The target is the group-specific protein from Bacillaceae: MKVYVGHQNVTNEGLHNLILNSEILKKHQFIFSENVTNEKECLKKCEVMIADVSYPTIPLGIEMGWADNYKIDIICVCVKGTAISSHLTRMSKEILIYTESVDLVEKLEWLFETQYNRNKKLRE

The starting design is a 92-residue minibinder: QSLLEILNNLNPEQRERYRAYKRAAREVFREFNERHPLKGENWSPEDLAFTQRLTDAQTAMLALPLESAATGSRTPADLRAEFRRLLDAAAQ

Co-folded model of the target and the binder:
């Protein structure tokens, strides 16, 4: 599955490596917005967007608007204690609250195992 | 000490225990999800409050395996029982 990771705060160091080293998540193609030249065209080809909305930025808001228009599922993730606007709840398929990158990656693993790999792994 | 620092400092034997504990957590969470399907849309304040409690349980379900992997003092069965307790408490 192609997963677009929207614009993030630079303080999320280690997230890329944790995803790449995850046995569950490495089965999917994660595309980070910072590594693409044409975000709009790249996002259009993805099935899911991860949007960290803890301290949202203008680029992230634009990417979320594109994803919503393209009917791409948006998974909002946010640091515990962050206020979440009603606009984000309307656009999101799921909301994950986390404390740090390891916690976020574990919760993404659980979500992907239960919702996006359901037919392959359920009831084994 | 952060969860990332703990994870990065595990030796190979501790990492193998950690993997076993993660499998136990996933088994329990899969069972829980069958009883508490994900929302998907139209999030109420009560849904967000439930998500917050679930988040706290999930974080504890990660922290305990990391700490237990470092010490080697627990079995996967012990951890499954604790994970069920944490998740069921969050669902109330």
């Amino acid at each position: 599955m192609k997963v677009y990771v929207g614009h993030q705060n630079v303080t999320n160091e280690g997230l890329h490596n944790l995803i790449l080293n995850s046995e569950i998540l490495k089965k999917h193609q994660f595309i980070f917005s910072e590594n693409v030249t044409n975000e709009k065209e790249c996002l259009k080809k993805c099935e899911v967007m991860i949007a960290d909305v803890s301290y949202p930025t203008i680029p992230l808001g634009i990417e979320m608007g594109w994803a919503d228009n393209y009917k791409i599922d948006i998974i909002c993730v946010c640091v515990k204690g962050t206020a979440i606007s009603s606009h984000l709840t309307r656009m999101s398929k799921e909301i994950l609250i986390y404390t740090e990158s390891v916690d976020l990656v574990e919760k993404l693993e659980w979500l992907f195992e239960t919702q996006y790999n359901r037919n392959k792994k359920l009831r084994e | 000490q952060s969860l990332l620092e703990i994870l990065n400092n595990l030796n190979p034997e501790q990492r193998e225990r950690y993997r076993a504990y993660k499998r136990a957590a996933r088994e329990v969470f899969r069972e829980f999800n069958e009883r508490h399907p994900l929302k998907g849309e139209n999030w109420s304040p009560e849904d967000l409050a439930f998500t917050q409690r679930l988040t706290d349980a999930q974080t504890a379900m990660l922290a305990l395996p990391l700490e237990s992997a470092a010490t080697g003092s627990r079995t996967p069965a012990d951890l499954r029982a604790e994970f069920r307790r944490l998740l069921d408490a969050a669902a109330q």

The site centers on a target helix carrying Val102, Asp103, Glu106, Lys107, Glu109, Trp110 and Thr114. Beside it lie a strand with Glu94, Ile95 and Ile97, and loops with Lys80, Ser92, Lys93 and Glu100. The binder meets this surface with three helices and a loop. All structures and binding effects here are computed rather than measured.

For binding to the target, changing binder Lys22 to Val is predicted to be very harmful. Lys22, on the second helix, forms salt bridges with target Glu106 and Glu109, and with valine the binder cannot be placed reliably on the target. A short, uncharged side chain presumably leaves this acidic pair without a partner.

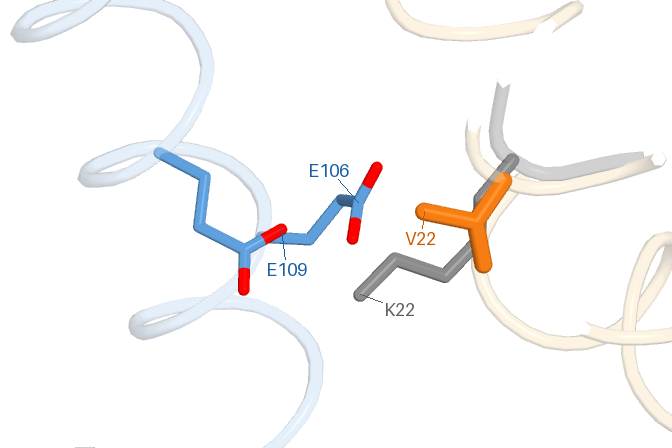
Lys22 to Val, overlaid on the earlier pose, with the old side chain gray, the new one orange, and target Glu106 and Glu109 blue. Here and below, any dashes link polar atoms that lie close in one sampled model; the text counts only contacts that most of the models share.

After Asn33 to Arg, also on the second helix, the binder is predicted to bind tighter. Asparagine hydrogen-bonds to target Thr114, while arginine rests against that residue and forms a salt bridge with target Glu94. The new charge pair appears to outweigh the losses, which include a backbone hydrogen bond between binder Gly40 and target Lys93. This mutant becomes the best design so far.

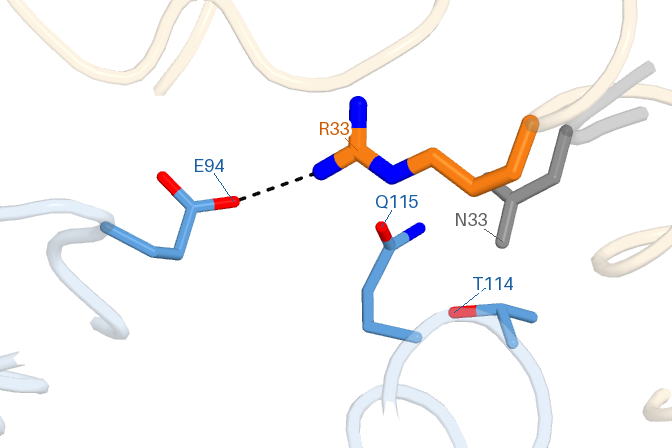
Asn33 to Arg, with target Glu94, Thr114 and Gln115.

The Leu38 to Arg mutant is expected to bind less avidly than the best design so far. Leu38, in the binder's loop, lies against target Lys93, Glu94 and Gln115. Arginine instead makes a salt bridge to Glu94 and a hydrogen bond to Gln115, while binder Phe29 and Arg33 lose touch with target Thr114. With Arg33 already paired to Glu94, a second positive charge may be worth less than the packing it costs. Leucine stays.

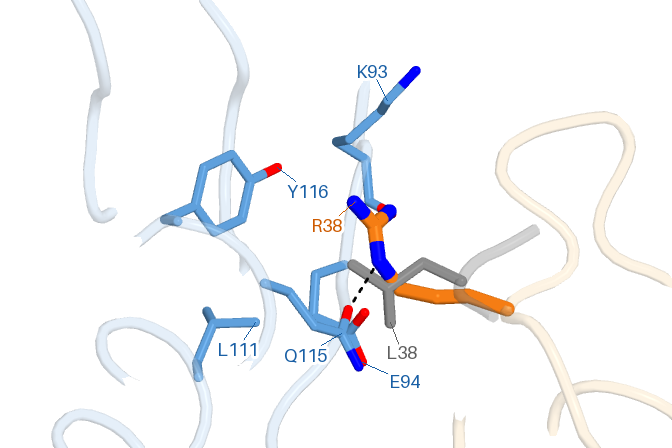
Leu38 to Arg, with target Lys93, Glu94, Leu111 and Gln115.

For the mutant combining Leu38 to Arg, Gly40 to Gln and Gln58 to Glu, predicted binding deteriorates sharply. Beforehand, loop residue Gly40 only grazes target Ser92 and Lys93, and Gln58, on the third helix, lies against target Lys107 and Trp110. The mutant yields no dependable arrangement of the complex, and the damage cannot be assigned to any one change. None is kept.

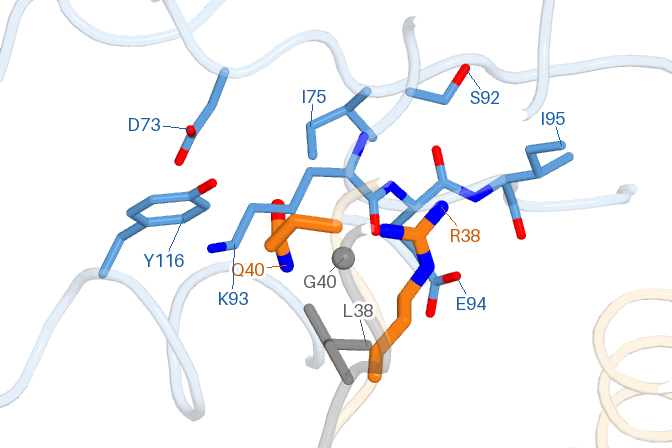
Leu38 to Arg and Gly40 to Gln, overlaid on the earlier pose, with target Ser92, Lys93, Glu94 and Ile95.

Introducing Thr51 to Gln into the binder's third helix leaves its predicted affinity about unchanged. Threonine just brushes target Ile95, whereas the longer glutamine hydrogen-bonds to target Glu94 and the Ile95 backbone. Binder Arg26 also gains contact with target Glu113, and binder Leu38 with target Leu111. The new bonds may only repay the cost of taking polar groups out of water. Thr51 stays.

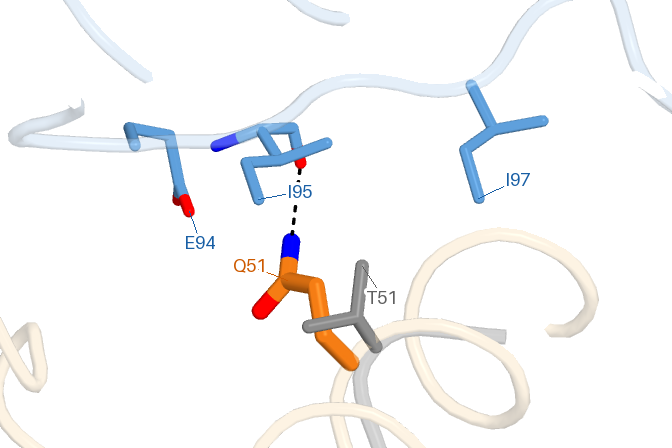
Thr51 to Gln, with target Glu94, Ile95 and Ile97.

Carrying Arg33 to Leu, the binder forms a modelled interaction weaker than that of the best design so far. Leucine still touches target Thr114 but cannot form the salt bridge to Glu94, and binder Leu38 loses contact with target Gln115. This suggests that arginine's charge matters here, and it is retained.

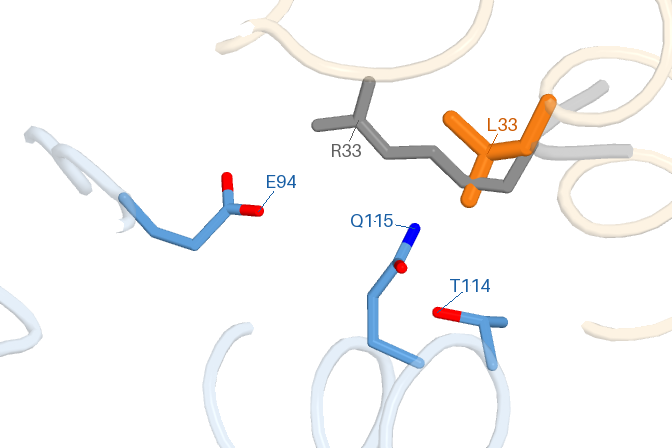
Arg33 to Leu, with target Glu94, Thr114 and Gln115.

For binding to the target, Leu4 to Gln on the first helix is predicted to be highly beneficial. Both side chains rest on target Val102, and the mutant adds a backbone hydrogen bond to target Glu100. Leucine made that bond too in the starting design, so the contacts do not fully explain so large a gain. Gln4 joins Arg33 in the best design so far.

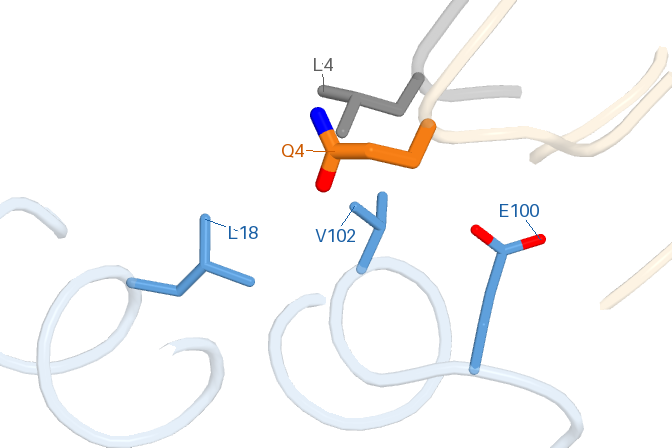
Leu4 to Gln, with target Leu18, Glu100 and Val102.

After Thr51 to Gln on this new background, the binder is expected to bind much as before. Packing against target Ile95 gives way to hydrogen bonds with its backbone and with target Glu94, and binder Leu38 again reaches target Leu111. The exchange appears even, and the change is set aside.

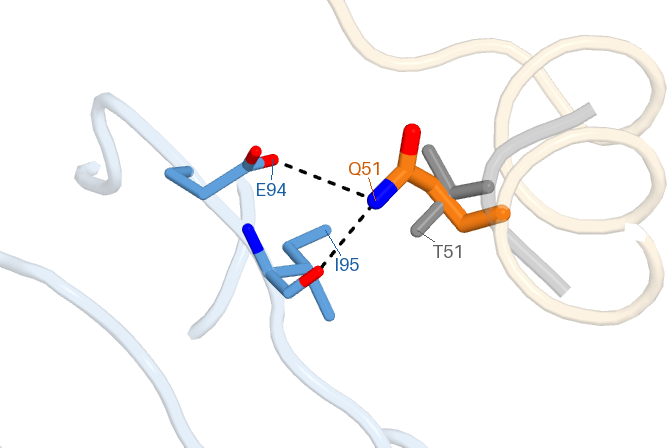
Thr51 to Gln, with target Glu94 and Ile95.

The Leu38 to Arg mutant, now with Gln4 present, is predicted to bind far less avidly than the best design so far. Arginine bonds to target Glu94 and Gln115 and lies against both, but leucine's contact with target Lys93 is gone. Binder Arg26 also loses target Ile24 and Glu109, and binder Arg33 loses target Thr114. The local polar gains again seem to unsettle the second helix, and Leu38 stays.

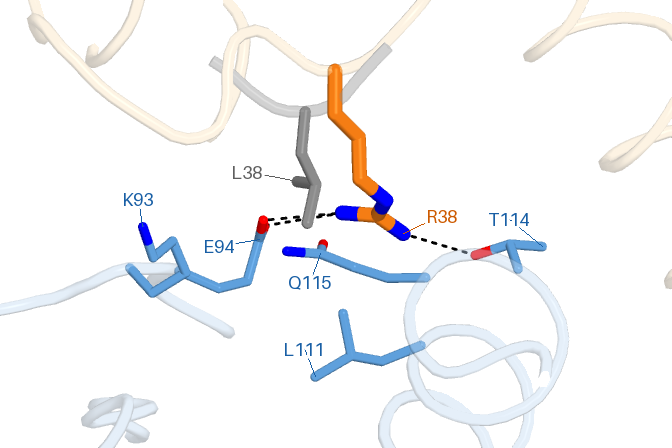
Leu38 to Arg, with target Lys93, Glu94, Thr114 and Gln115.

For the Pro65 to Met mutant, computed binding improves. Proline, on the third helix, has no lasting contact with the target, while methionine reaches target Trp110. Its flexible, nonpolar side chain suits an indole ring, and removing proline may also steady the helix. The change is kept, although binder Arg26 loses salt bridges to target Glu109 and Glu113, and binder Lys22 no longer packs against target Glu106.

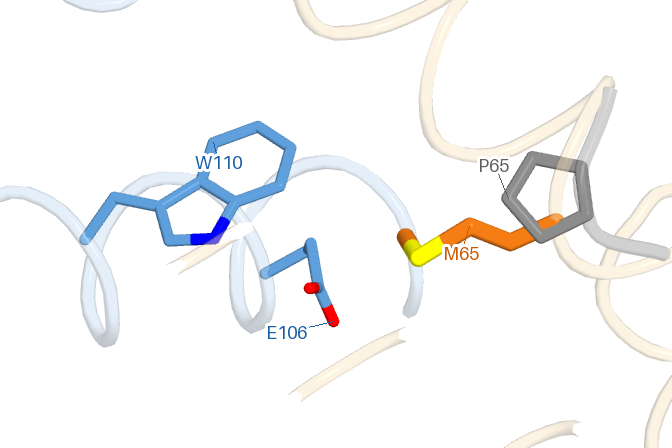
Pro65 to Met, with target Glu106 and Trp110.

Introducing Gln4 to Glu leaves the binder's predicted affinity essentially unchanged. The backbone hydrogen bond to target Glu100 and the contact with Val102 both survive. The new negative charge sits near that of Glu100, and binder Leu48 loses target Thr89, at no evident net cost. Either polar side chain seems acceptable here, and Gln4 remains.

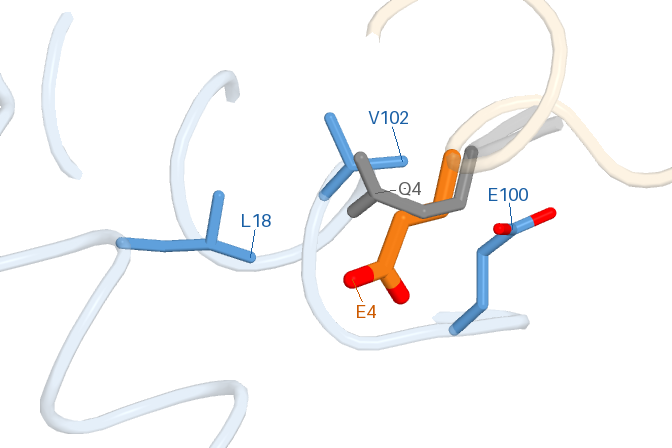
Gln4 to Glu, with target Leu18, Glu100 and Val102.

Carrying Gln58 to Asp, the binder is predicted to interact far more weakly than the best design so far. Glutamine lies against target Lys107 and Trp110, and with aspartate no trustworthy placement of the binder emerges. Aspartate is probably too short to cover those side chains, and its charge may be costly to bury even near a lysine. Gln58 stays.

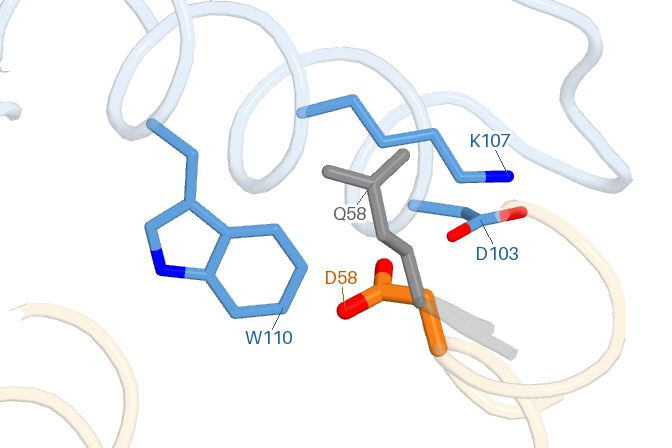
Gln58 to Asp, overlaid on the earlier pose, with target Asp103, Lys107 and Trp110.

For binding to the target, Thr55 to Trp on the third helix is computed to be harmful. Threonine touches target Ile97 and makes a backbone hydrogen bond to Lys107. Tryptophan keeps both, adds packing against target Leu96 and Lys107, and bonds to the Ile95 backbone. However, binder Arg26, Arg33 and Leu38 lose contact with target Ile24, Thr114 and Lys93, respectively. The bulky ring may pry other parts of the interface apart, and it is not kept.

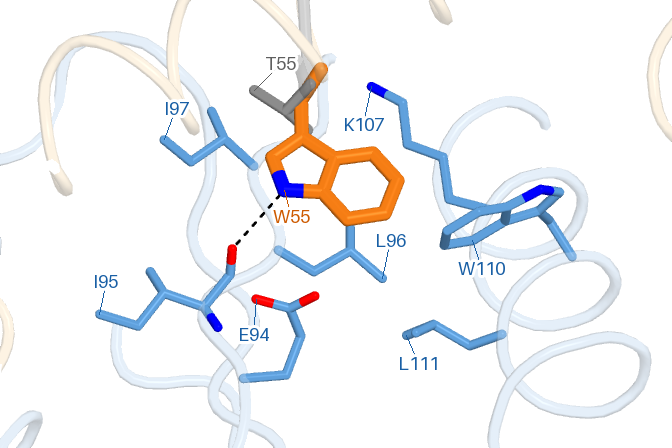
Thr55 to Trp, with target Ile95, Leu96, Ile97 and Lys107.

After Glu41 to Gly, Thr51 to Gln and Thr55 to Gly together, the binder is predicted to bind tighter. In its loop, Gly41 skims target Ser92 and Lys93, where glutamate had no stable contact. Gln51 again bonds to target Glu94 and the Ile95 backbone, while Gly55 gives up target Ile97 but keeps the backbone bond to Lys107. Binder Trp43 gains a hydrogen bond to target Ser92 and loses Thr89, and binder Leu38 trades target Lys93 for Leu111. The glycines may let the binder settle differently along the strand, but neither is tested alone, and Gln51 by itself was neutral. All three changes go forward.

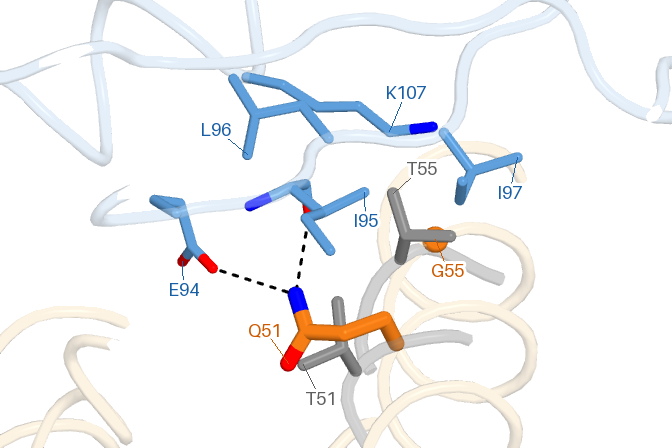
Thr55 to Gly and Thr51 to Gln, with target Glu94, Ile95, Ile97 and Lys107.

The Trp43 to Phe mutant is expected to bind about as well as the best design so far. At this loop position, phenylalanine loses the hydrogen bonds to target Ser92 but still lies against Lys93, Glu94 and Ile95. Binder Gln52 also slips off target Ile97. Aromatic packing appears to be the main job of position 43, and tryptophan is left in place.

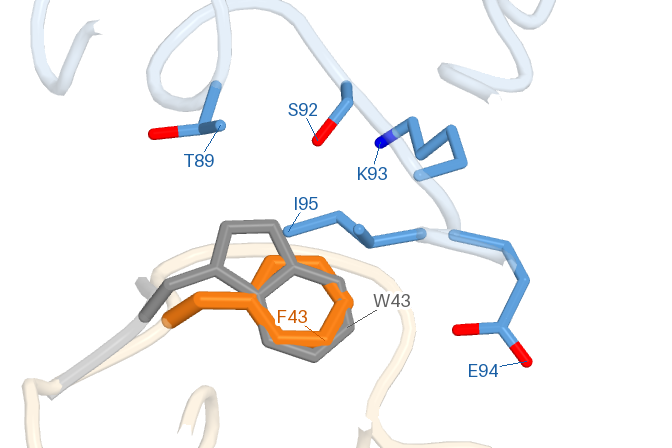
Trp43 to Phe, with target Ser92, Lys93, Glu94 and Ile95.

For the mutant combining Gln51 to Ile, Met61 to Asp and Leu62 to Lys, all on the third helix, predicted binding deteriorates greatly. Ile51 trades glutamine's hydrogen bonds for packing against target Ile95 and Ile97. Asp61 loses methionine's contact with target Trp110, as does binder Ala25. Lys62 forms salt bridges with target Asp103 and Glu106 but gives up leucine's contact with Val102. Uncovering nonpolar surface is a plausible cause, though the changes are not tested separately. All are dropped.

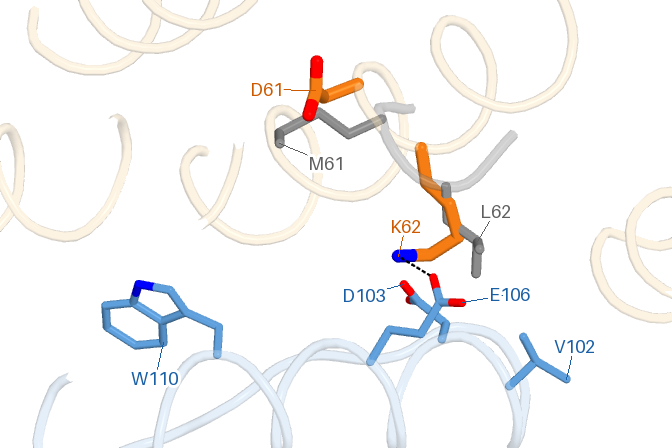
Leu62 to Lys and Met61 to Asp, with target Val102, Asp103, Glu106 and Trp110.

Introducing Gln52 to Glu into the third helix leaves computed affinity about where it was. Glutamate keeps the contact with target Ile97 and adds a salt bridge to target Lys80. That lysine has a partner available in binder Asp56, which may be why another adds little. Gln52 stays.

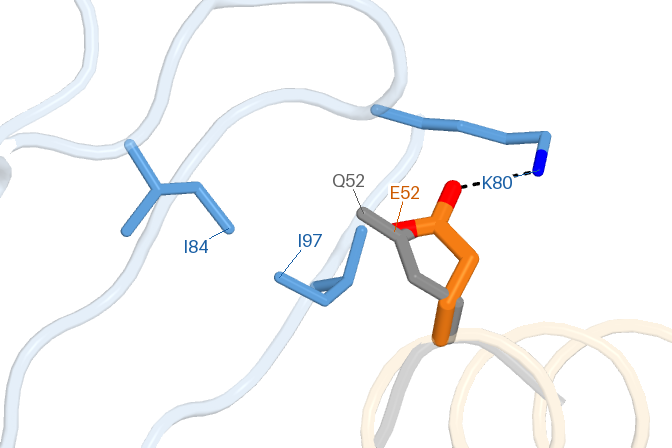
Gln52 to Glu, with target Lys80, Ile84 and Ile97.

Carrying Gln52 to Tyr, the binder forms a modelled interaction that roughly matches that of the best design so far. The ring keeps target Ile97 and extends to Ile84. With amide, acid and aromatic side chains faring alike, the position looks tolerant, and glutamine is retained.

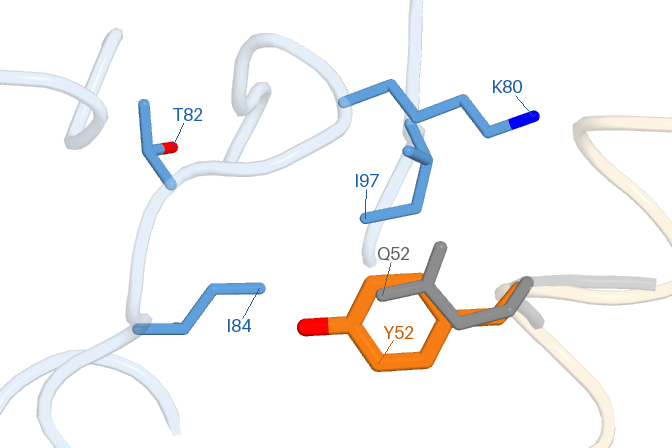
Gln52 to Tyr, with target Lys80, Thr82, Ile84 and Ile97.

The best design overall carries Leu4 to Gln, Asn33 to Arg, Glu41 to Gly, Thr51 to Gln, Thr55 to Gly and Pro65 to Met, and is predicted to bind far better than the start: QSLQEILNNLNPEQRERYRAYKRAAREVFREFRERHPLKGGNWSPEDLAFQQRLGDAQTAMLALMLESAATGSRTPADLRAEFRRLLDAAAQ

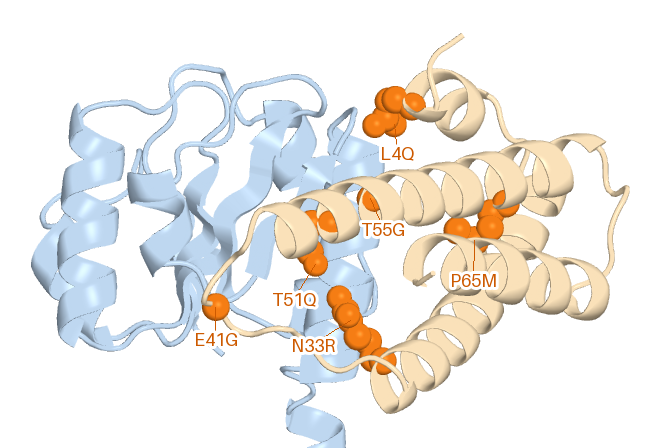
The final complex, with the target pale blue, the binder pale orange, and side chains that differ from the start as orange spheres.

Against this target, the predictions favor long, positive side chains at binder position 22, facing target Glu106 and Glu109, and at 33, facing target Glu94. They also favor keeping target Trp110 covered, as binder Ala25, Arg26, Phe29, Gln58 and Met61 do, with binder Leu62 nearby on target Val102. Methionine is preferred to proline at 65, although its Trp110 contact is not a steady feature of the final complex. At position 4, by target Glu100 and Val102, glutamine is preferred to leucine, and glutamate serves about as well.

Along the target strand, the predictions favor leucine at binder position 38, an aromatic ring at 43, and Gly41, Gln51 and Gly55 as a set, with latitude at 52. They argue against valine at 22, leucine at 33, arginine at 38, tryptophan at 55, aspartate at 58, and the combination of Ile51, Asp61 and Lys62. An extra hydrogen bond or salt bridge often brings no predicted gain, so each needs weighing against the packing lost around it.